# Designing a minibinder against a Micrococcales ESAT-6-like protein

The target, an ESAT-6-like protein from Micrococcales: MTNLNVSYGELNAAGTQLDNGRADLEGKLSELQRQIQSLVASGYVTDSSSKAFESEYAQFTQGAQQAVSGLEGLAAYLRHASQTLESTDQQLASKLGK

The starting minibinder, 83 residues long: SEVERDAERYQAALSLALDMAEQLFSDIDDGKNTPEVRARGTAEVRAAKARFERESLGGPVAELIVSAFEFPLRIYRRLDEAD

Structure prediction before any mutation:
């Protein structure tokens, strides 16, 4: 485990990996939507069970979309932090005459 | 860095929660909605959720990921009640 020192390249790579993984997560959400629609269409879900499943799915979809949005924000934060830290280190190195 | 490791951990955890939900519905679609399959699935999701909670630093994204694990648990419970 590395110290709390930050690697600018690692932060940029993490942001890129999160962006790439977002598309995968959105695909998984689409597949879940398809599976639930198929379950309803197949008649597995009775009237009362159907409403309970729909309520649980609506809450899940909202929460999952919020989590995907949160991951986008984290990726942007990581890229911004990397840029800020690089700028700060360059200023300190310049002032120290190195 | 710890921030990079946390971000990757959160993404993997959300992916796992979605995979476990997909497996639940796939089992139902395949006619594998039995008490034994549901009990195993419930235990697996609880273990994954507990592992994420132990490793997590908390915060809003972590809370949403915990909720993603809770979704299949609620579906399993409703299936048990309907049975």
């Amino acid at each position: 485990m590395t110290n709390l020192n930050v690697s600018y390249g690692e932060l940029n790579a993490a942001g890129t990996q999160l962006d790439n993984g977002r598309a995968d997560l959105e695909g998984k959400l689409s597949e879940l939507q398809r599976q639930i629609q198929s379950l309803v269409a197949s008649g597995y879900v009775t009237d009362s069970s159907s409403k309970a499943f729909e309520s649980e799915y609506a809450q899940f979809t909202q929460g999952a979309q919020q989590a995907v949005s949160g991951l986008e924000g984290l990726a942007a934060y990581l890229r911004h932090a990397s840029q800020t830290l690089e700028s700060t280190d360059q200023q300190l190195a310049s002032k120290l005459g190195k | 860095s710890e921030v990079e490791r946390d971000a990757e951990r959160y993404q993997a955890a959300l992916s796992l929660a979605l995979d476990m939900a997909e497996q639940l519905f796939s089992d139902i679609d395949d006619g594998k909605n039995t008490p034994e399959v549901r009990a195993r699935g419930t235990a697996e999701v609880r273990a994954a959720k507990a592992r994420f909670e132990r490793e997590s630093l908390g915060g809003p994204v972590a809370e949403l990921i915990v909720s993603a694990f809770e979704f299949p648990l609620r579906i399993y419970r409703r299936l048990d009640e309907a049975d």

The site lay along two helical stretches of the target, roughly Glu10 to Leu39 and Ala52 to Leu78, with Tyr44 in the loop between them. Nothing was tested at the bench, so every structure and change in binding here is a computed prediction. Each candidate was made by swapping binder residues in the incumbent, the best design at that point.

## The ends of binder helix 1

The first candidate carried E2K. The starting design could not be placed reliably on the target, so binder Glu2 had no known partners. Predicted binding was about the same. The placement stayed uncertain, leaving nothing to say about the charge reversal, and the start remained the incumbent.

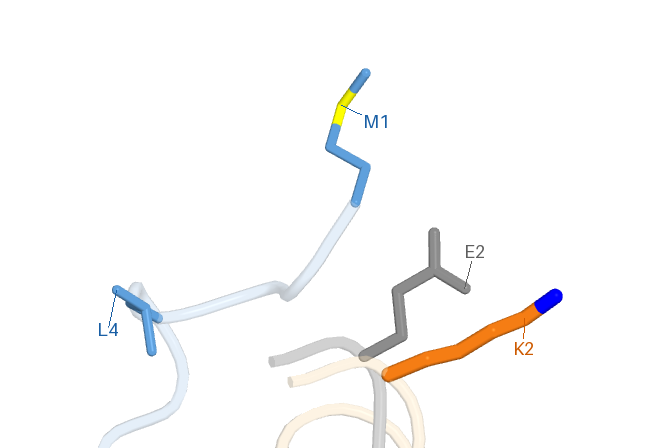
E2K near target Met1 and Leu4, with the old side chain in gray, the new one in orange and target residues in blue. The close-ups each come from a single predicted structure, whose polar contacts are dashed; the text counts only contacts that most of the models share.

D29K reversed a charge at the other end of the helix, where binder Asp29 likewise had no assignable contacts. This was a better predicted binder and became the incumbent. The complex now had a defined arrangement, with binder helices 1 and 3 facing the target. Lys29 only grazed target Leu39 and Tyr44, so its contacts did not explain the gain.

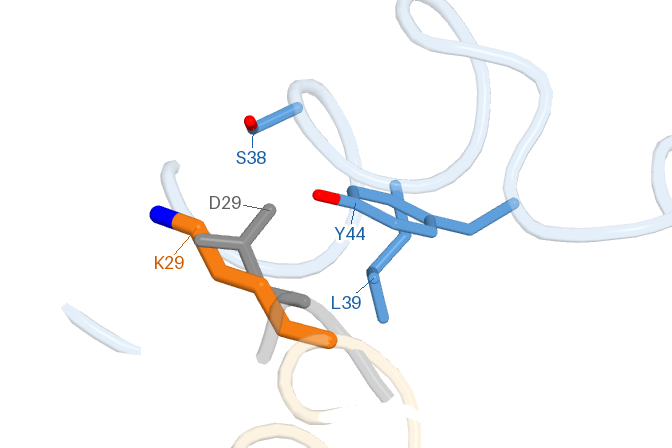
D29K beside target Ser38, Leu39 and Tyr44.

## The contact faces of helices 1 and 3

A7M, Q11K and D19W came together. Binder Ala7 had rested against target Leu18 and Leu74, Gln11 had touched target Leu18, and Asp19 had formed a salt bridge with target Lys28. The result was a poorer predicted binder with no dependable placement. Crowding at position 7 or loss of the salt bridge could have been responsible, but the swaps were not separated.

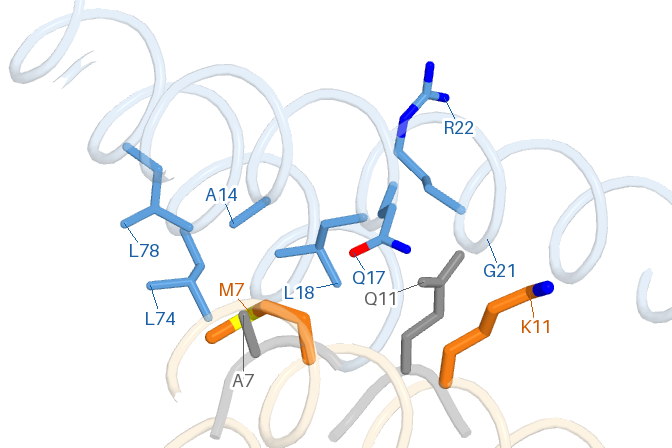
A7M and Q11K among target Ala14, Leu18, Gly21 and Leu74.

The next candidate combined D19L, F71Y and I75S. Binder Asp19 had paired with target Lys28, while on helix 3 Phe71 had lain against target Glu56, Tyr57 and Phe60, and Ile75 against target Phe53 and Glu56. It was a poorer predicted binder than the incumbent, and its position was unresolved. Serine may have given up useful nonpolar contact, and leucine could not keep the charge pair.

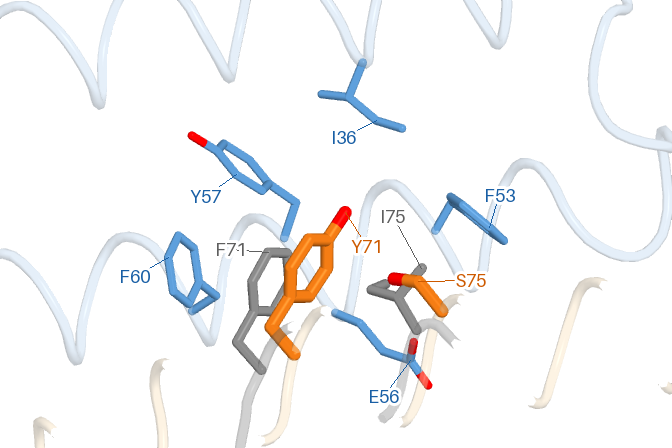
F71Y and I75S facing target Phe53, Glu56, Tyr57 and Phe60.

Q11V replaced only the binder glutamine that touched target Leu18. It made neither a better nor a poorer predicted binder and was not kept. Valine met target Leu18 and Gly21. Elsewhere, binder Glu8 and Val61 gained contact with target Gln17 and Leu71 respectively, while binder Leu14 lost target Ala67. A small nonpolar side chain apparently served as well as glutamine.

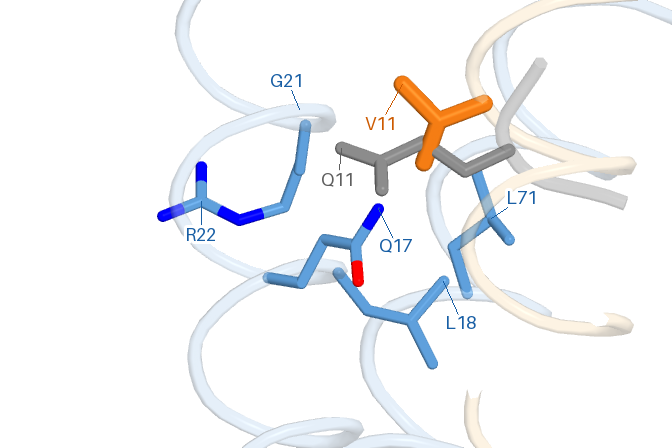
Q11V next to target Leu18, Gly21 and Leu71.

D19E, F71E and I75Y revisited the binder's bridge to target Lys28 and its packing around target Phe53, Glu56, Tyr57 and Phe60. A poorer predicted binder resulted, without a trustworthy pose. One plausible cause was Glu71, which would bring a negative charge against aromatic rings and near target Glu56, though either other swap could have contributed.

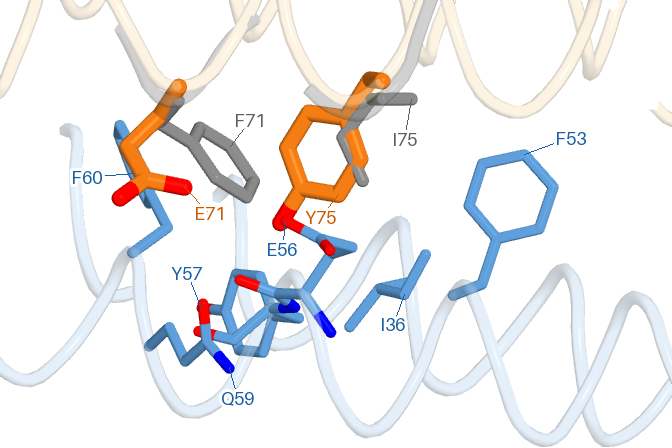
I75Y and F71E near target Phe53, Glu56, Tyr57 and Phe60.

L14H, K29F and R74H spanned both helices. Binder Leu14 had contacted target Leu25 and Ala67, Lys29 had brushed target Leu39 and Tyr44, and Arg74 had made a salt bridge to target Glu56 and a hydrogen bond to target Gln59. This candidate was a far poorer predicted binder, and no reliable contacts could be read. A polar ring in a nonpolar patch and a weakened charge pair were both possible costs, as was removing Lys29.

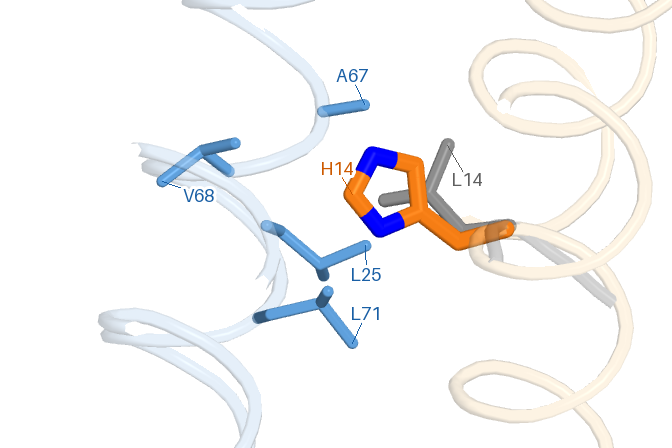
L14H laid onto the earlier design's pose, with target Leu25, Ala67, Val68 and Leu71.

R78Q changed a binder arginine that lay against target Ala52 and formed a salt bridge with target Glu56. Predicted binding hardly moved, and the incumbent stayed. Glutamine only skimmed target Ala52, Phe53 and Glu56, which suggested that this bridge was dispensable, perhaps because binder Arg74 could pair with the same glutamate.

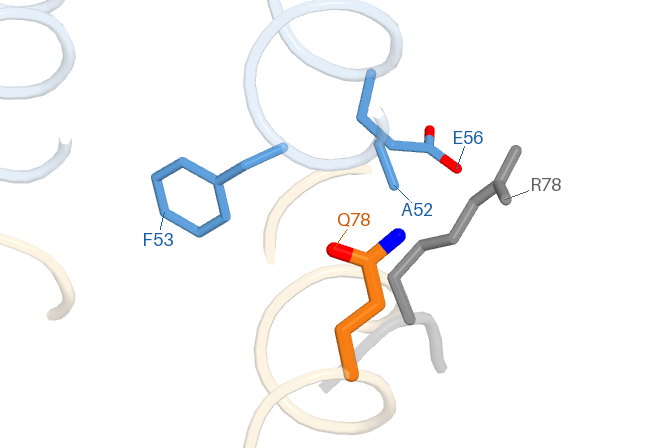
R78Q beside target Ala52, Phe53 and Glu56.

## The middle of the interface and its flanks

E8L, E22M and V61I were tried as a set. Binder Glu8 had barely reached target Gln17, Glu22 had leaned on target Leu32, and Val61 had sat over target Gly70. The candidate was a far better predicted binder, and all three swaps were carried forward.

Leu8 now packed against target Gln17 and Leu18. Met22 stretched across target Lys28, Glu31, Leu32 and Gln35, with a backbone hydrogen bond to that glutamine, and Ile61 reached target Leu74 as well as Gly70. Binder Glu4 also picked up target Leu11, although binder Leu14 lost target Ala67. Replacing two charges with nonpolar side chains probably made burial easier, but no single swap could be credited.

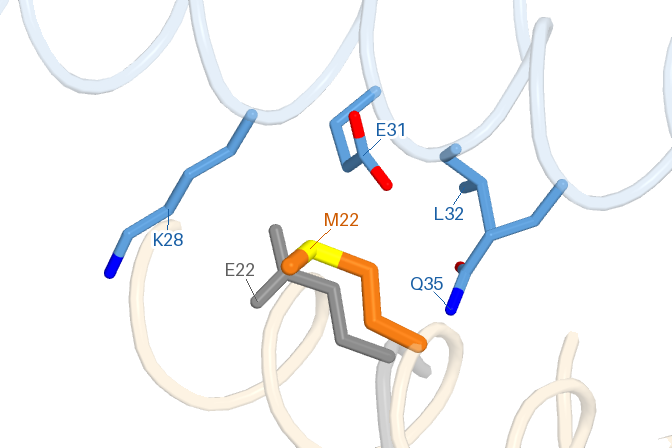
E22M with target Lys28, Glu31, Leu32 and Gln35.

L18D and L79D replaced two binder leucines. Leu18 had nestled among target Leu25, Lys28, Leu29 and Phe60, and Leu79 had touched target Phe53. Together they gave a far poorer predicted binder that could not be placed with confidence. Burying carboxylates against nonpolar side chains was the likely penalty.

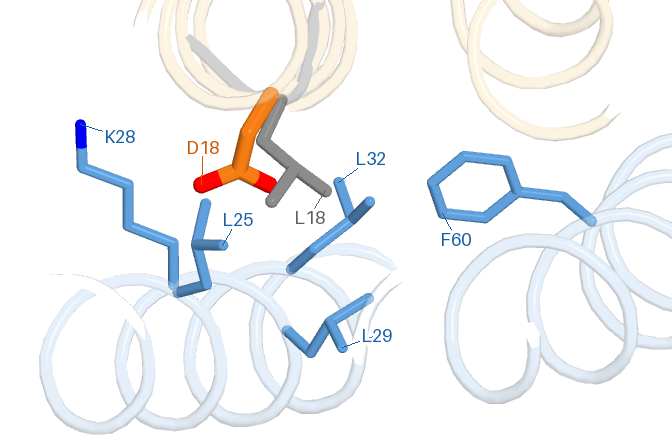
L18D overlaid on the earlier design's pose, among target Leu25, Lys28, Leu29, Leu32 and Phe60.

Next came S26R, L64N and L79I. Binder Ser26 had just reached target Gln35, Leu64 had covered target Gly63, Gln66 and Ala67, and Leu79 had met target Phe53. This was a comparable predicted binder, so the incumbent held. Arg26 stayed marginal, Asn64 kept target Gly63 and Ala67, and Ile79 merely brushed target Tyr44. Binder Ile28 gained that tyrosine while Met22 lost its hydrogen bond. These flanking positions seemed fairly tolerant.

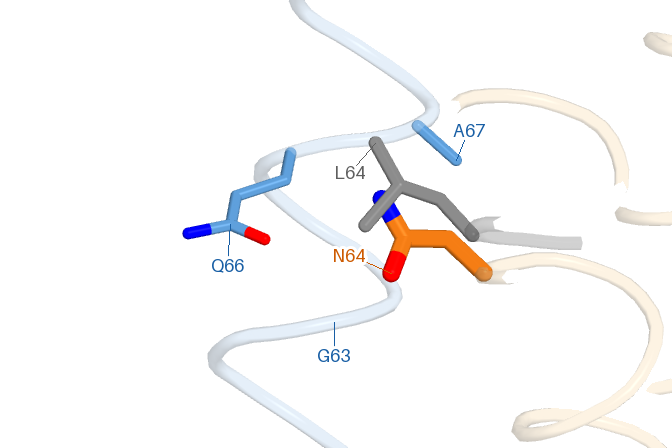
L64N over target Gly63, Gln66 and Ala67.

E4A, A7L and F25Y all fell on helix 1. Binder Glu4, though close to the like charge of target Glu10, had hydrogen-bonded to the backbone of target Leu11 and touched target Leu11, Ala14 and Leu78. Ala7 had met target Leu18 and Leu74, and Phe25 had sat among target Leu32, Gln35, Ile36, Leu39 and Phe53. The combination was a far poorer predicted binder.

Ala4 lost the hydrogen bond and most of the packing, whereas Leu7 kept the same partners. Tyr25 bonded to the backbone of target Gln35 but left target Leu32, Ile36 and Phe53, and binder Met22 lost its hydrogen bond. The hydroxyl may have drawn the ring out of its nonpolar pocket, though the losses at position 4 could have mattered as much.

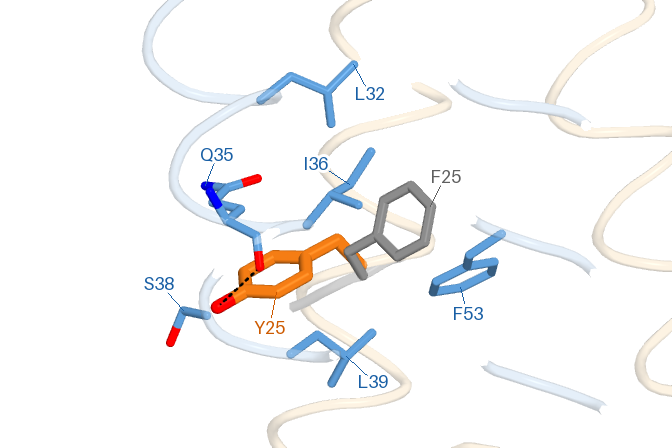
F25Y among target Leu32, Gln35, Ile36, Leu39 and Phe53.

Another candidate carried M22I, I61V and L64K. Binder Met22 had spanned target Lys28, Glu31, Leu32 and Gln35, Ile61 had touched target Gly70 and Leu74, and Leu64 had covered target Gly63, Gln66 and Ala67. It came out a poorer predicted binder. Ile22 lost target Gln35, Val61 traded target Leu74 for Leu71, and Lys64 hydrogen-bonded to target Gln66 but left Gly63. Shorter reach at positions 22 and 61 may have outweighed the new bond.

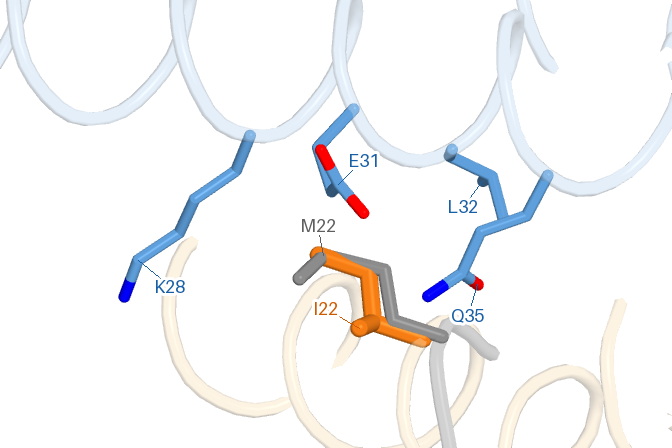
M22I beside target Lys28, Glu31, Leu32 and Gln35.

L18D was then made alone, at the binder leucine surrounded by target Leu25, Lys28, Leu29 and Phe60. That one swap produced a far poorer predicted binder with no settled pose, so it did not need L79D to do harm. The patch appeared to require a nonpolar partner despite the nearby lysine.

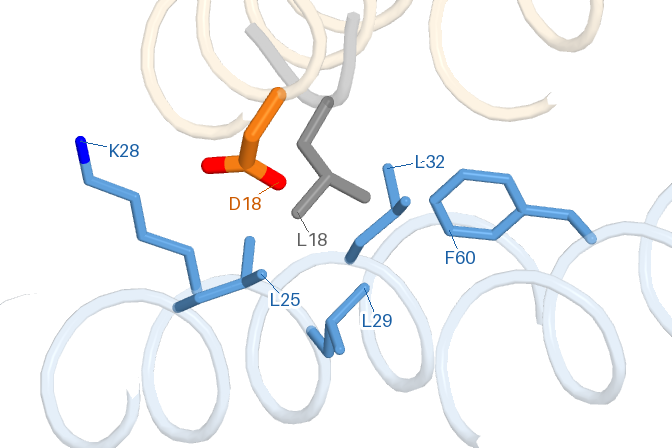
L18D with target Leu25, Lys28, Leu29, Leu32 and Phe60.

## Around the target's aromatic residues

A21L and F71Y changed binder Ala21, which had touched target Leu32, and Phe71, which had lain against target Glu56, Tyr57 and Phe60. The pair made a better predicted binder and entered the incumbent. Leu21 bridged target Leu32 and Phe60, while Tyr71 kept the ring's partners and added a hydrogen bond to the backbone of target Phe53. Binder Leu18 and Ile28 gained target Leu32 and Tyr44 respectively, as binder Arg74 and Ile75 stopped packing against target Glu56.

Fuller packing, the new bond or both could have helped. F71Y had also appeared in a poorer candidate, which showed why a group's outcome cannot be assigned to each member.

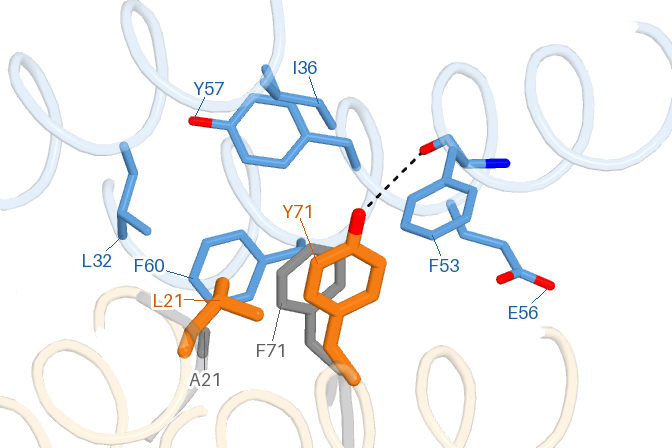
F71Y and A21L among target Leu32, Phe53, Glu56, Tyr57 and Phe60.

L8I, L14W and I61T followed. In this incumbent, binder Leu8 had contacted target Gln17 and Leu18, Leu14 had touched target Leu25, and Ile61 had met target Gly70 and Leu71. The outcome was a far poorer predicted binder. Trp14 reached widely, to target Leu25, Phe60, Gly63, Ala64 and Ala67, but Ile8 barely held its partners and Thr61 had no consistent contact. Binder Gln11 and Met22 also lost hydrogen bonds. Despite some gains elsewhere, the bulky ring may have disturbed its neighbours, or the thinner packing at positions 8 and 61 may have dominated.

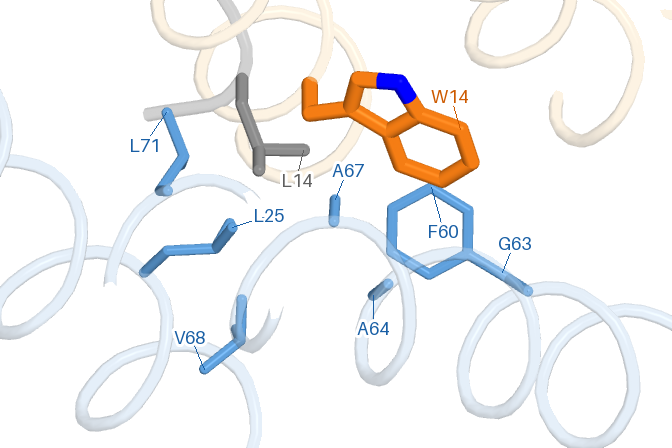
L14W facing target Leu25, Phe60, Gly63, Ala64 and Ala67.

L21V and I28M altered binder Leu21, between target Leu32 and Phe60, and Ile28, against target Leu39 and Tyr44. Predicted binding was essentially unchanged, and neither swap was kept. Val21 held both partners, Met28 exchanged target Tyr44 for Phe53, and binder Leu18 lost target Leu25. Both positions seemed to accept more than one nonpolar shape.

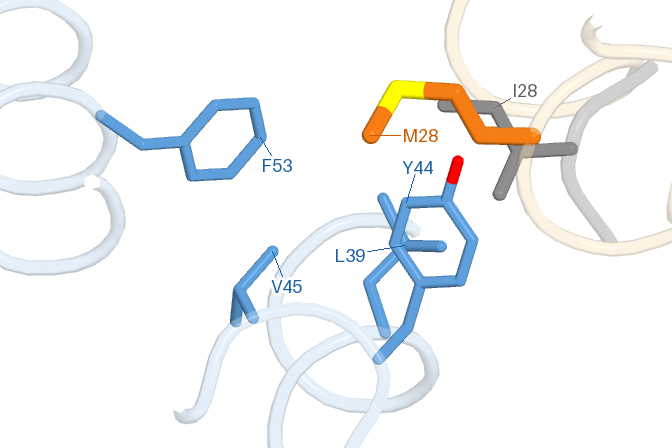
I28M near target Leu39, Tyr44, Val45 and Phe53.

## The interface as a whole

The best design carried E8L, A21L, E22M, D29K, V61I and F71Y. It was a far better predicted binder than the start, with a confidently modelled interface.

Its sequence: SEVERDALRYQAALSLALDMLMQLFSDIKDGKNTPEVRARGTAEVRAAKARFERESLGGPIAELIVSAFEYPLRIYRRLDEAD

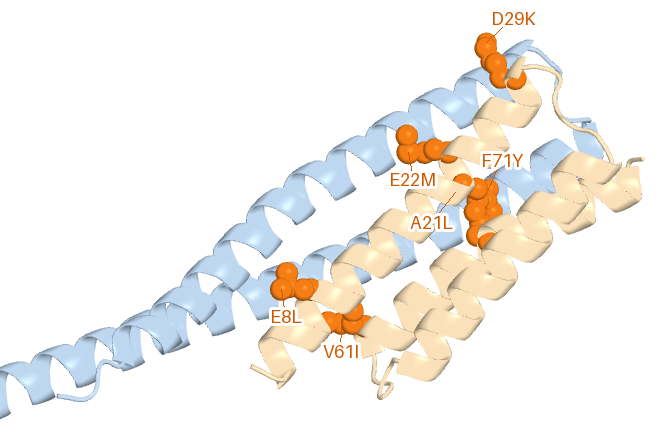
The whole final complex, with the target in pale blue, the binder in pale orange and side chains that differ from the start as orange spheres.

The predictions favored a continuous nonpolar stripe along binder helix 1. The clearest requirement was at binder Leu18, where aspartate alone was very costly. Grouped swaps also supported leucine at binder positions 8 and 14, leucine or valine at 21, methionine at 22 and phenylalanine at 25. On helix 3, they favored Ile61 over target Gly70, with an aromatic ring at 71 and isoleucine at 75 against the patch formed by target Phe53, Tyr57 and Phe60.

Among the binder's charges, lysine was preferred to aspartate at 29, and every candidate that replaced Asp19, the partner of target Lys28, fared worse, though always alongside other swaps. Binder positions 11, 26, 64, 78 and 79 each tolerated at least one replacement. The predictions argued most firmly against acidic side chains in the nonpolar core. More tentatively, they argued against polar groups at 14, 25 and 61, and against extra bulk at 7 and 14.